Interviewer: The target is a bacterial zinc-dependent peptidase: MRPQEPPSKLHIVSLGDTPEDAEERACSAVQSCFGMNCEILSPEPSPEFALDVSRDQYNSLEILDWLENRFPKPDQWILGITNVDLAIPVLTFVFGEARLGGPSAVISTFRLHEEFYGRSADTLVLLSRIEKEAIHEVGHMMGLTHCLDRNCVMYPSNSLSQTDVKSTKLCPECRSNLYS

The starting design is a 69-residue minibinder: MSLIEKLKEINLDAIEDGMPEPIEGIIKELKKQLKILEDIEKKQKSKAFRAEYMSELLREVIKELEEKQ

In silico complex, binder last:
């Protein structure tokens, strides 16, 4: 194994009911951004093992552990897409989580829907947000940290407005940092 | 980042007892949450980005608040 290169393949799996085309859009976005080949796996049940009943939210770290045990490495990374609301202790929620350097990440569509905010459904906006979150978390798996450039996909995704403003592209500095 | 900016990144609404009143109460609650996160992190096979970022941020905020006492 060459220690500086990520694997060339990413597996994408839905955990629970996810939006139509979510997996395909995440796949094409990651392929376009990073040049990774993607394979969409059969869906898995909602991640009830990670439910924190007191918060009605799901622990994203437990989901990462589950993905790693369910789809063991070493030469394949895994991105989960789930429809449930994610959190870690201290944070009200997270849009996603990733192992820095791989092998797993997860994103949630729960708060990416316009309906969550009381607005009419908008499939194009939803899929755009899914693309950006998928690229962002895979970027963390590739070793990238947060970027200060507001237009870079690695700019922090701490709110929906930050997600909507940034692009699906890495800035030149982040792109040069791949494989570092 | 300033202390105020760091505190804004810590979304304290998820803390079970709500936010405490005096600075000592804030420090106590942040230490409780840091301990929980550290215990979770010890069980993880590898580092998760947001969990590691938040534990480091909590340590910085706690230290700065303690220095203001």
């Amino acid at each position: 194994m060459r220690p500086q290169e990520p694997p060339s393949k990413l597996h994408i799996v839905s955990l629970g009911d996810t939006p139509e085309d979510a997996e395909e859009r995440a796949c094409s976005a990651v392929q376009s951004c990073f040049g990774m080949n993607c394979e969409i796996l059969s869906p898995e049940p909602s991640p009830e093992f990670a439910l924190d009943v007191s918060r009605d939210q799901y622990n994203s770290l437990e989901i990462l552990d589950w993905l790693e045990n369910r789809f063991p490495k070493p030469d394949q990374w895994i991105l989960g897409i789930t429809n449930v609301d994610l959190a870690i202790p201290v944070l009200t929620f997270v849009f996603g989580e990733a192992r820095l350097g791989g092998p797993s990440a997860v994103i949630s569509t729960f708060r990416l829907h316009e309906e969550f905010y009381g607005r009419s459904a908008d499939t194009l906006v939803l899929l755009s947000r899914i693309e950006k979150e998928a690229i962002h978390e895979v970027g963390h798996m590739m070793g990238l940290t947060h970027c200060l450039d507001r237009n870079c996909v690695m700019y922090p995704s701490n709110s929906l407005s930050q997600t909507d403003v940034k692009s699906t592209k890495l800035c030149p500095e982040c792109r040069s940092n791949l494989y570092s | 980042m300033s202390l105020i900016e760091k505190l804004k990144e810590i979304n304290l609404d998820a803390i079970e007892d709500g936010m405490p009143e005096p600075i000592e109460g804030i420090i106590k609650e942040l230490k409780k949450q840091l301990k929980i996160l550290e215990d979770i992190e010890k069980k993880q096979k590898s580092k998760a980005f947001r969990a590691e970022y938040m534990s480091e941020l909590l340590r910085e905020v706690i230290k700065e608040l303690e220095e203001k006492q």

What is the site like?

Designer: It spans the target's helical stretch from Leu61 to Asp65, the loop and strand from Ile88 to Leu100, and residues around His146 and Asn158. The starting design has no reliable placement on the target. All structures and binding effects here are computed estimates that only experiments could confirm.

Interviewer: What happens with binder Leu12 to Phe in the first helix, plus Lys47 to Arg and Ala48 to Phe in a loop?

Designer: That variant is a predicted loss. Neither it nor the start settles into a trustworthy pose, so contacts cannot explain why. The start remains our reference, the best design so far.

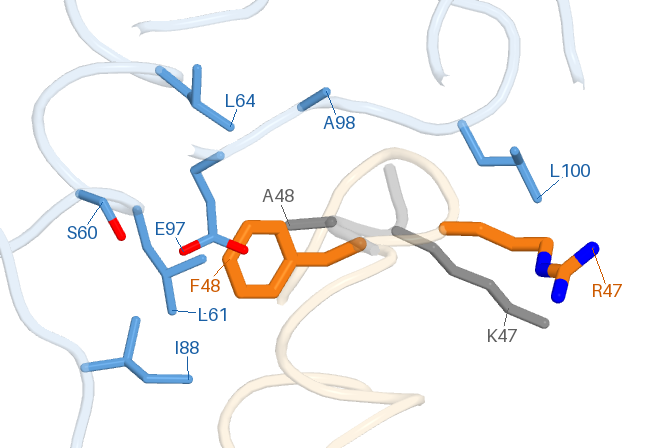
Binder Ala48 to Phe and Lys47 to Arg with target Leu61, Glu97 and Leu100, showing old side chains in gray, new ones in orange and target residues in blue. These views use one predicted model apiece and draw its polar contacts as dashes; some don't hold up in repeat predictions, and the text doesn't count them.

Interviewer: And loop residue Lys45 to Pro, with Ala51 to Val in the third helix?

Designer: Predicted affinity increases, making this the reference. A credible pose appears, with Pro45 against target Arg99 and Val51 against target Leu61. Proline may stiffen the loop while valine adds nonpolar surface, but their contributions cannot be separated.

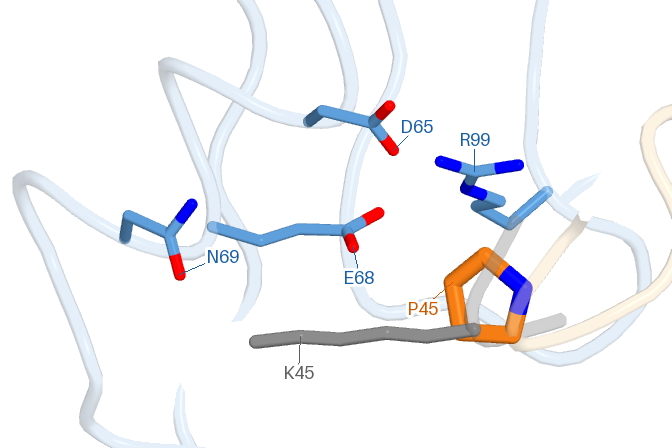
Binder Lys45 to Pro with target Asp65 and Arg99.

Interviewer: What about Asp13 to Leu, in the loop after the first helix, together with Lys47 to Arg and Ala48 to Phe?

Designer: That is a large predicted gain, and all three carry forward. Asp13 only grazed target Thr92, whereas Leu13 packs against target Arg55 and Thr92 and forms a backbone hydrogen bond with Val90. Arg47 keeps the backbone bond to target Leu100 and adds packing there. Ala48 rested on target Glu97, while Phe48 reaches Leu61, Leu64 and Arg99, plausibly covering a nonpolar patch. The mutations at 47 and 48 also appeared in the earlier predicted loss, so their company seems to matter.

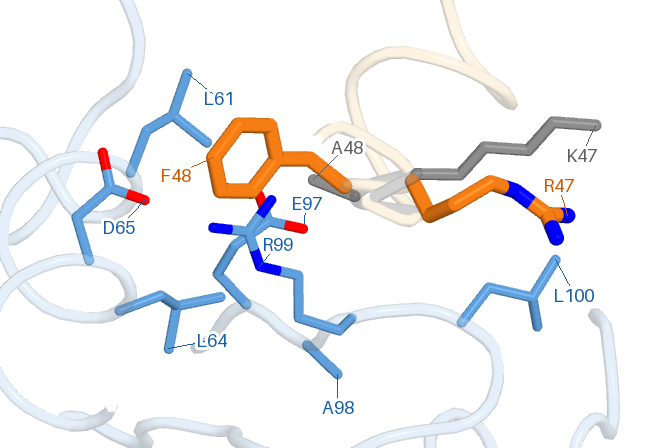
Binder Ala48 to Phe and Lys47 to Arg with target Leu61, Leu64, Arg99 and Leu100.

Interviewer: How does Arg50 to Asp fare, in the third helix?

Designer: It is predicted to be neutral, so Arg50 stays. The binder gives up a salt bridge to target Glu137, packing on Val94 and a hydrogen bond to Gly96, and puts a negative charge beside Glu97. That sounds costly, and the contacts don't explain the tolerance, although the backbone bond and packing with Glu97 survive.

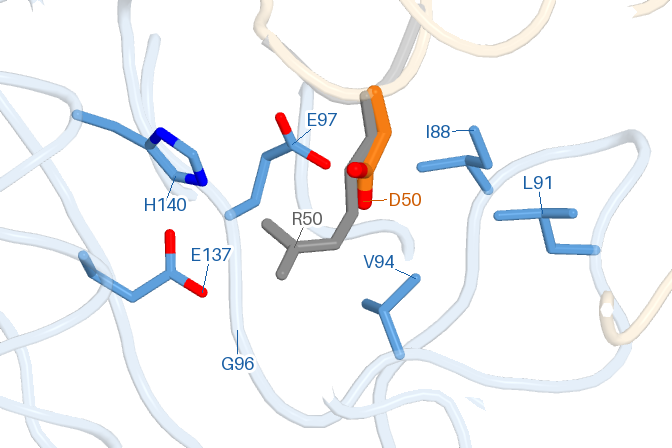
Binder Arg50 to Asp with target Val94, Gly96, Glu97 and Glu137.

Interviewer: And Phe48 to Ser?

Designer: This mutation is predicted to weaken binding. Serine hydrogen-bonds to target Glu97 but abandons the ring's packing against Leu61, Leu64 and Arg99. As the only change, it suggests that a small polar group cannot replace nonpolar bulk here. Phe48 stays.

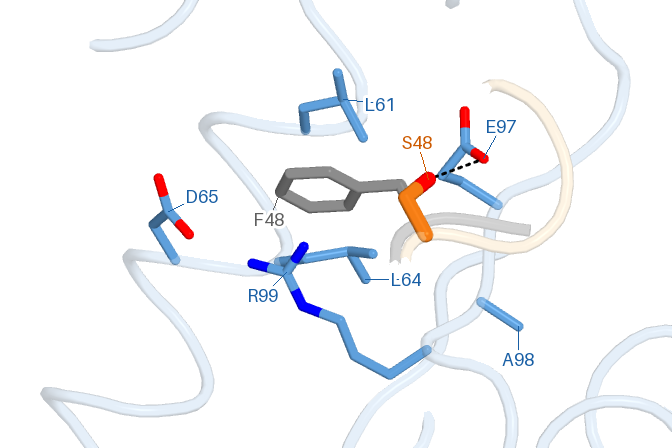
Binder Phe48 to Ser with target Leu61, Leu64, Glu97 and Arg99.

Interviewer: What comes of Leu30 to Val in the second helix, Gln44 to Arg in the following loop, and Arg50 to Asn?

Designer: Together they give a predicted gain and become the reference. Gln44 had no lasting contact, but Arg44 forms a salt bridge with target Asp65, packs on Leu61 and hydrogen-bonds to its backbone. Asn50 loses the Glu137 bridge, keeps the Gly96 bond and adds a hydrogen bond to Glu97, an acid that a neutral amide can approach without repulsion. Position 30 has no stable target contact either way. No mutation can claim the gain alone.

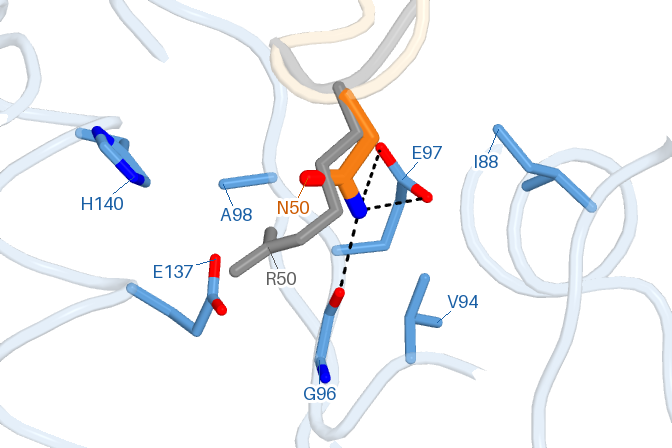
Binder Arg50 to Asn with target Gly96, Glu97 and Glu137.

Interviewer: And the loop mutations Pro22 to Thr and Ser46 to Gly?

Designer: The pair is predicted to be beneficial, and both are kept. Neither residue at 22 holds on to the target. Gly46 loses serine's hydrogen bond to target Arg99, while the backbone of binder Pro45 gains one, and Arg47 loses its backbone bond to target Leu100. Glycine may let the loop settle differently, but these exchanges offer no clear explanation.

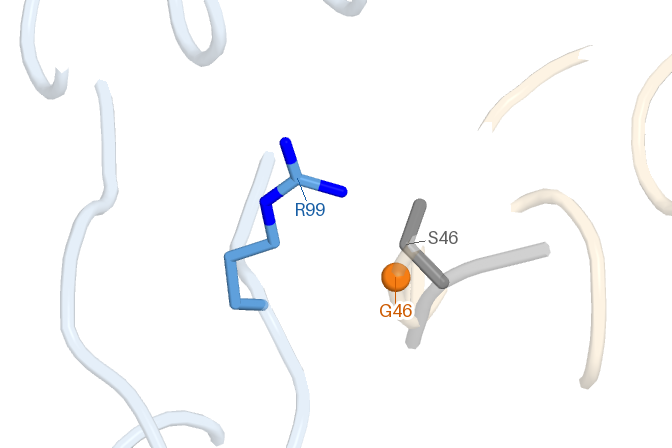
Binder Ser46 to Gly with target Arg99.

Interviewer: What does Leu12 to Lys do?

Designer: It is predicted to strengthen binding, giving a new reference. Leu12 merely brushed target residues 90 to 92. Lys12 packs against Leu91 and Asn158, hydrogen-bonds to Asn158, and takes over backbone bonding to Thr92 from binder Asn11. Binder Ala14 also gains a backbone bond to target Val90 and packing on Leu91. Lysine's long carbon chain and polar tip seem to suit this mixed surface, helping the nearby backbone line up.

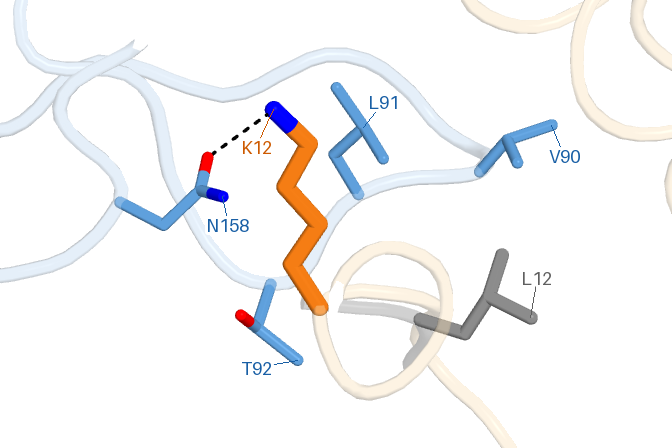
Binder Leu12 to Lys with target Val90, Leu91, Thr92 and Asn158.

Interviewer: What about Met1 to Tyr at the binder's tip, with Phe48 to His?

Designer: Predicted affinity decreases, and neither is kept. Tyr1 packs on target Leu148, which methionine hardly reached. His48 retains target Leu61 and Arg99, even hydrogen-bonding to the latter, but loses Leu64. Binder Lys12 also slips off target Leu91. A smaller, more polar ring may cover the leucine patch less well, though the mutations are not separated.

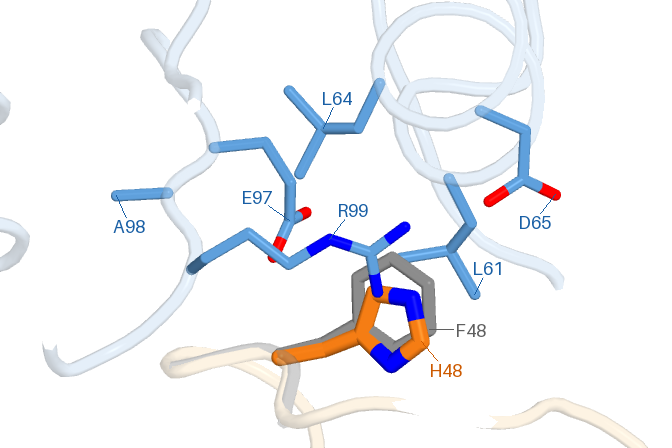
Binder Phe48 to His with target Leu61, Leu64 and Arg99.

Interviewer: And Glu9 to Gly in the first helix, with Leu13 to Arg?

Designer: The result is a predicted loss, leaving the reference unchanged. Glu9's hydrogen bond to target Asn158 disappears, and Gly9 bonds through its backbone to Thr92, while Lys12 loses its hold on Leu91 and Thr92. Leu13, which in this reference only skims target residues 90 to 92, gives way to an arginine skimming Ser54 and Arg55. The segment appears to shift out of register, perhaps because glycine loosens the helix.

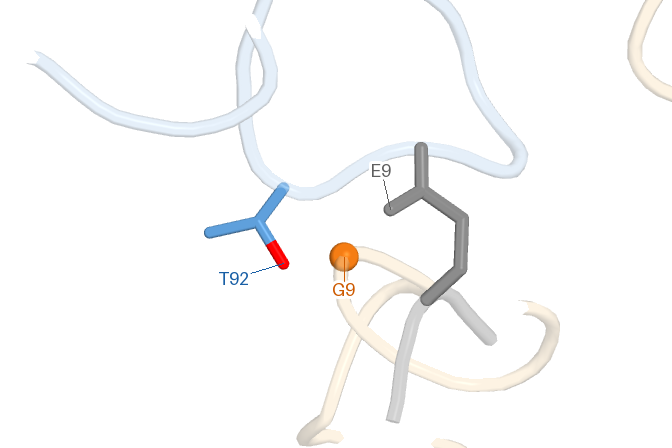
Binder Glu9 to Gly with target Thr92, the old binder overlaid on the new pose.

Interviewer: How about Glu9 to Lys alone?

Designer: That is predicted to be deleterious, so Glu9 stays. Lys9 lies loosely near target Tyr155, Pro156 and Asn158 without the hydrogen bond. Binder Lys12 moves toward target Phe93, losing its Leu91 packing and Asn158 bond. Glutamate can accept a hydrogen bond from asparagine, and may also help position the nearby lysine.

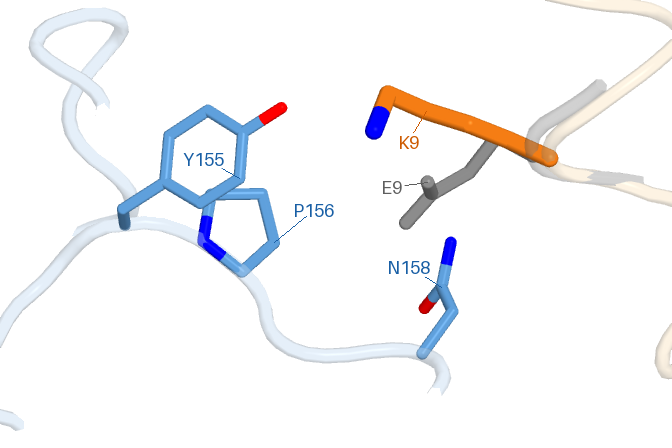
Binder Glu9 to Lys with target Tyr155, Pro156 and Asn158.

Interviewer: What happens with Leu13 to Ile and Arg47 to Lys?

Designer: They are predicted to weaken binding and are dropped. Ile13 packs on target Val90 more than leucine did, but binder Ala14 loses Leu91. Lys47 makes a backbone bond to target Leu100 in place of arginine's packing. The charge is preserved, so side-chain shape may matter, at either position.

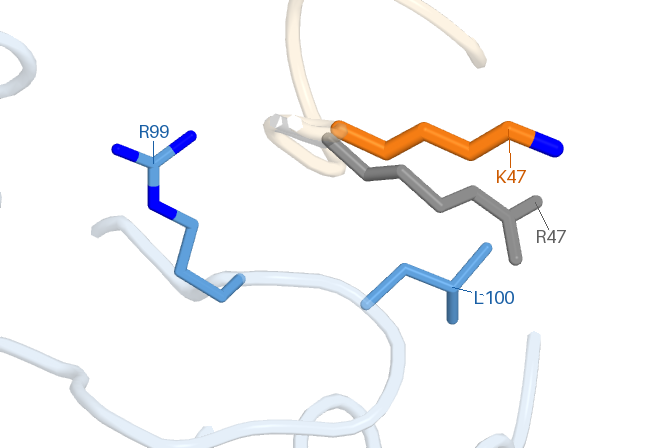
Binder Arg47 to Lys with target Arg99 and Leu100.

Interviewer: And Arg47 to Val?

Designer: This brings a predicted loss, so Arg47 remains. Valine still packs on target Leu100 and adds a backbone bond, so local contacts don't account for it. Farther away, binder Lys12 loses its contacts with target Leu91 and Thr92, suggesting that this loop influences how the whole binder sits.

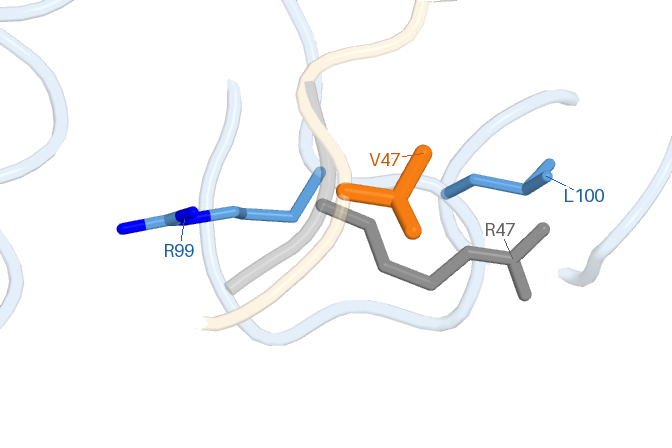
Binder Arg47 to Val with target Arg99 and Leu100.

Interviewer: What of Lys12 to Leu, Arg44 to Gln and Pro45 to Lys?

Designer: Predicted affinity falls, and the reference holds. Leu12 packs on target Val90 but gives up Leu91, Thr92 and Asn158. Gln44 loses arginine's packing on target Leu61 and its salt bridges, which in the reference reach both Glu62 and Asp65. Lys45 lacks proline's backbone bond to Arg99. Both binder regions lose contacts, so the cost may be shared.

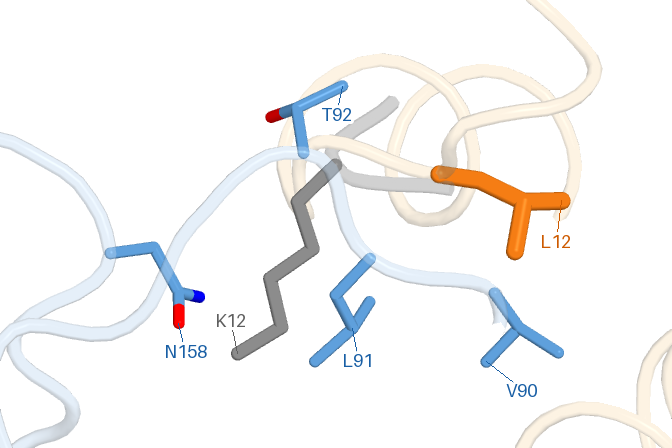
Binder Lys12 to Leu with target Val90, Leu91, Thr92 and Asn158.

Interviewer: And Lys12 to Glu, Arg44 to Glu and Phe48 to Thr?

Designer: That combination is a large predicted loss and is discarded. Glu12 keeps backbone bonding to target Thr92 but loses Leu91 and Asn158. Glu44 finds a salt bridge with target Arg99, yet sets a negative charge beside Asp65, where arginine was complementary. Thr48 hydrogen-bonds to Glu97 and still touches Leu61 and Arg99, but misses Leu64. Repulsion and poorer packing probably add up.

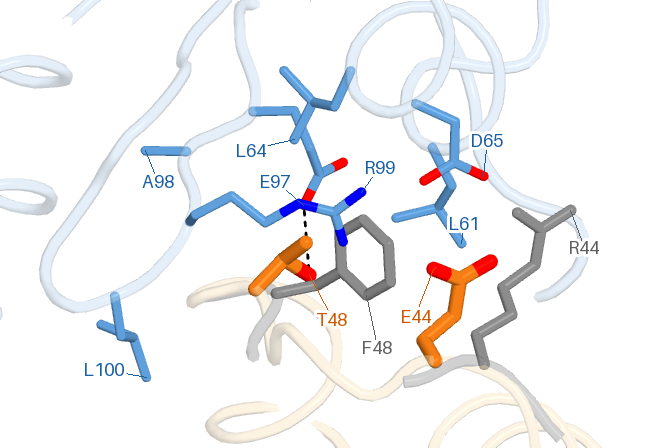
Binder Phe48 to Thr and Arg44 to Glu with target Leu61, Leu64, Asp65 and Arg99.

Interviewer: How do Lys12 to Gln and Phe48 to Trp compare?

Designer: Predicted affinity is essentially unchanged, so the reference stays. Gln12 preserves the bonds to target Thr92 and Asn158, though not the Leu91 packing. Trp48 covers Leu61, Leu64 and Arg99 as phenylalanine does, while binder Arg44 loses Leu61 and Glu62. Unless opposing effects cancel, a neutral hydrogen-bond donor serves at 12 and a larger aromatic fits at 48.

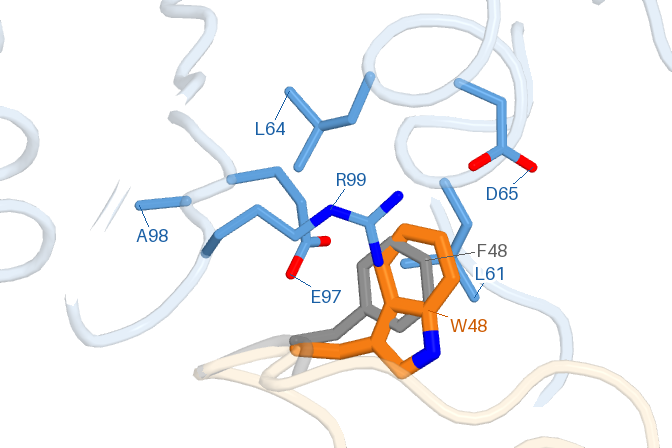
Binder Phe48 to Trp with target Leu61, Leu64 and Arg99.

Interviewer: What about Leu13 to Ala?

Designer: It is predicted to be deleterious, so leucine is retained. Leu13 touches the target only lightly and alanine has no lasting contact, but the neighbours suffer. Binder Lys12 loses its backbone pairing with target Thr92 and its bond to Asn158, and Ala14 loses its bond to Val90. Leucine may therefore support the shape of this segment.

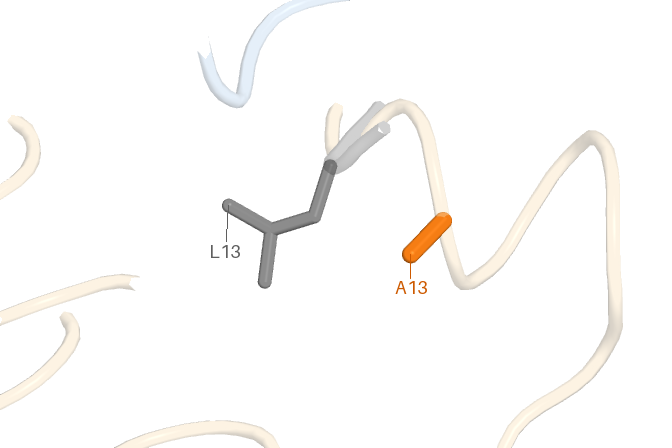
Binder Leu13 to Ala, with the old binder overlaid on the new pose and no target residue near enough to draw.

Interviewer: And Lys12 to Phe, with Lys42 to Arg in the second helix and Glu52 to Asp in the third?

Designer: The variant is a predicted loss and is set aside. Position 42 stays free of stable target contacts, and 52 only grazes target Leu100, before and after. Phe12 skims target residues 90 to 92 without lysine's hydrogen bonds, and binder Glu9 and Ala14 lose contacts too. That points to position 12 without proving it.

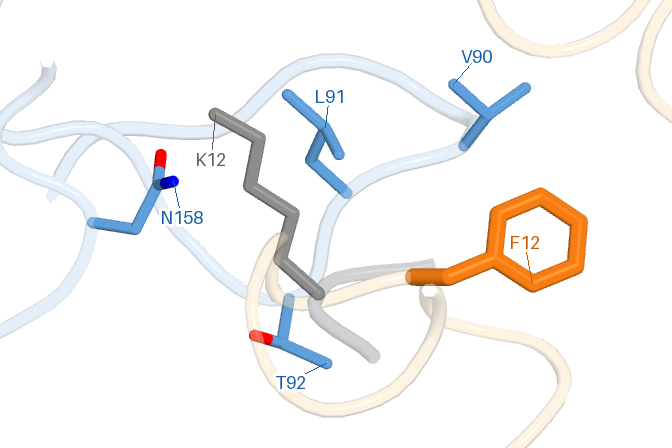
Binder Lys12 to Phe with target Val90, Leu91, Thr92 and Asn158.

Interviewer: Which design is best overall?

Designer: The reference established by Leu12 to Lys, with a confidently modelled interface and a large predicted gain over the start: MSLIEKLKEINKLAIEDGMPETIEGIIKEVKKQLKILEDIEKKRPGRFFNVEYMSELLREVIKELEEKQ

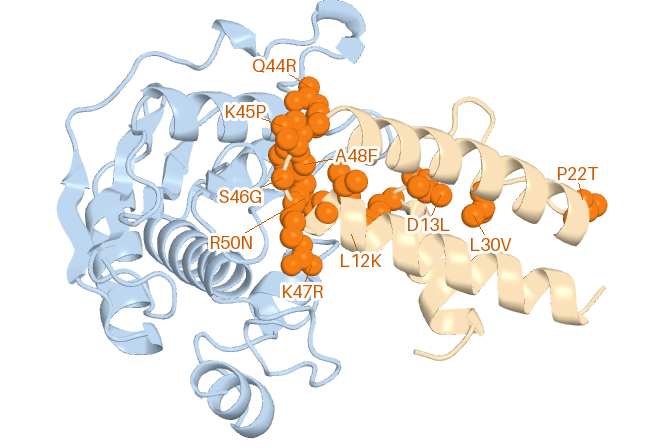
The final complex, with the target pale blue, the binder pale orange and side chains that differ from the start as orange spheres.

Interviewer: So what does this target want from a binder?

Designer: The predictions favor a large aromatic at binder position 48, covering target Leu61, Leu64 and Arg99, and arginine at 44, facing the acidic Glu62 and Asp65. Around them, the best design has Pro45, Gly46, Arg47 against target Leu100, and Asn50 bonding to Gly96 and Glu97, although 50 tolerates some variation.

In the other region, they favor a long hydrogen-bond donor at 12, lysine or perhaps glutamine, with Glu9 also engaging target Asn158. Leu13 appears to support the backbone pairing of binder 12 and 14 with target Thr92 and Val90.

Further packing comes from binder Ile36 and Leu37 on target Val90, Ile40 and Val51 on Leu61, Met54 on Leu91, and Phe49 and Tyr53 on His146, though none was tested alone.

The predictions argue against small or polar residues at 48, an acid at 44, purely nonpolar side chains at 12, and replacing Glu9, Leu13 or Arg47. They also caution against trusting a new local contact when it comes with lost bonds elsewhere.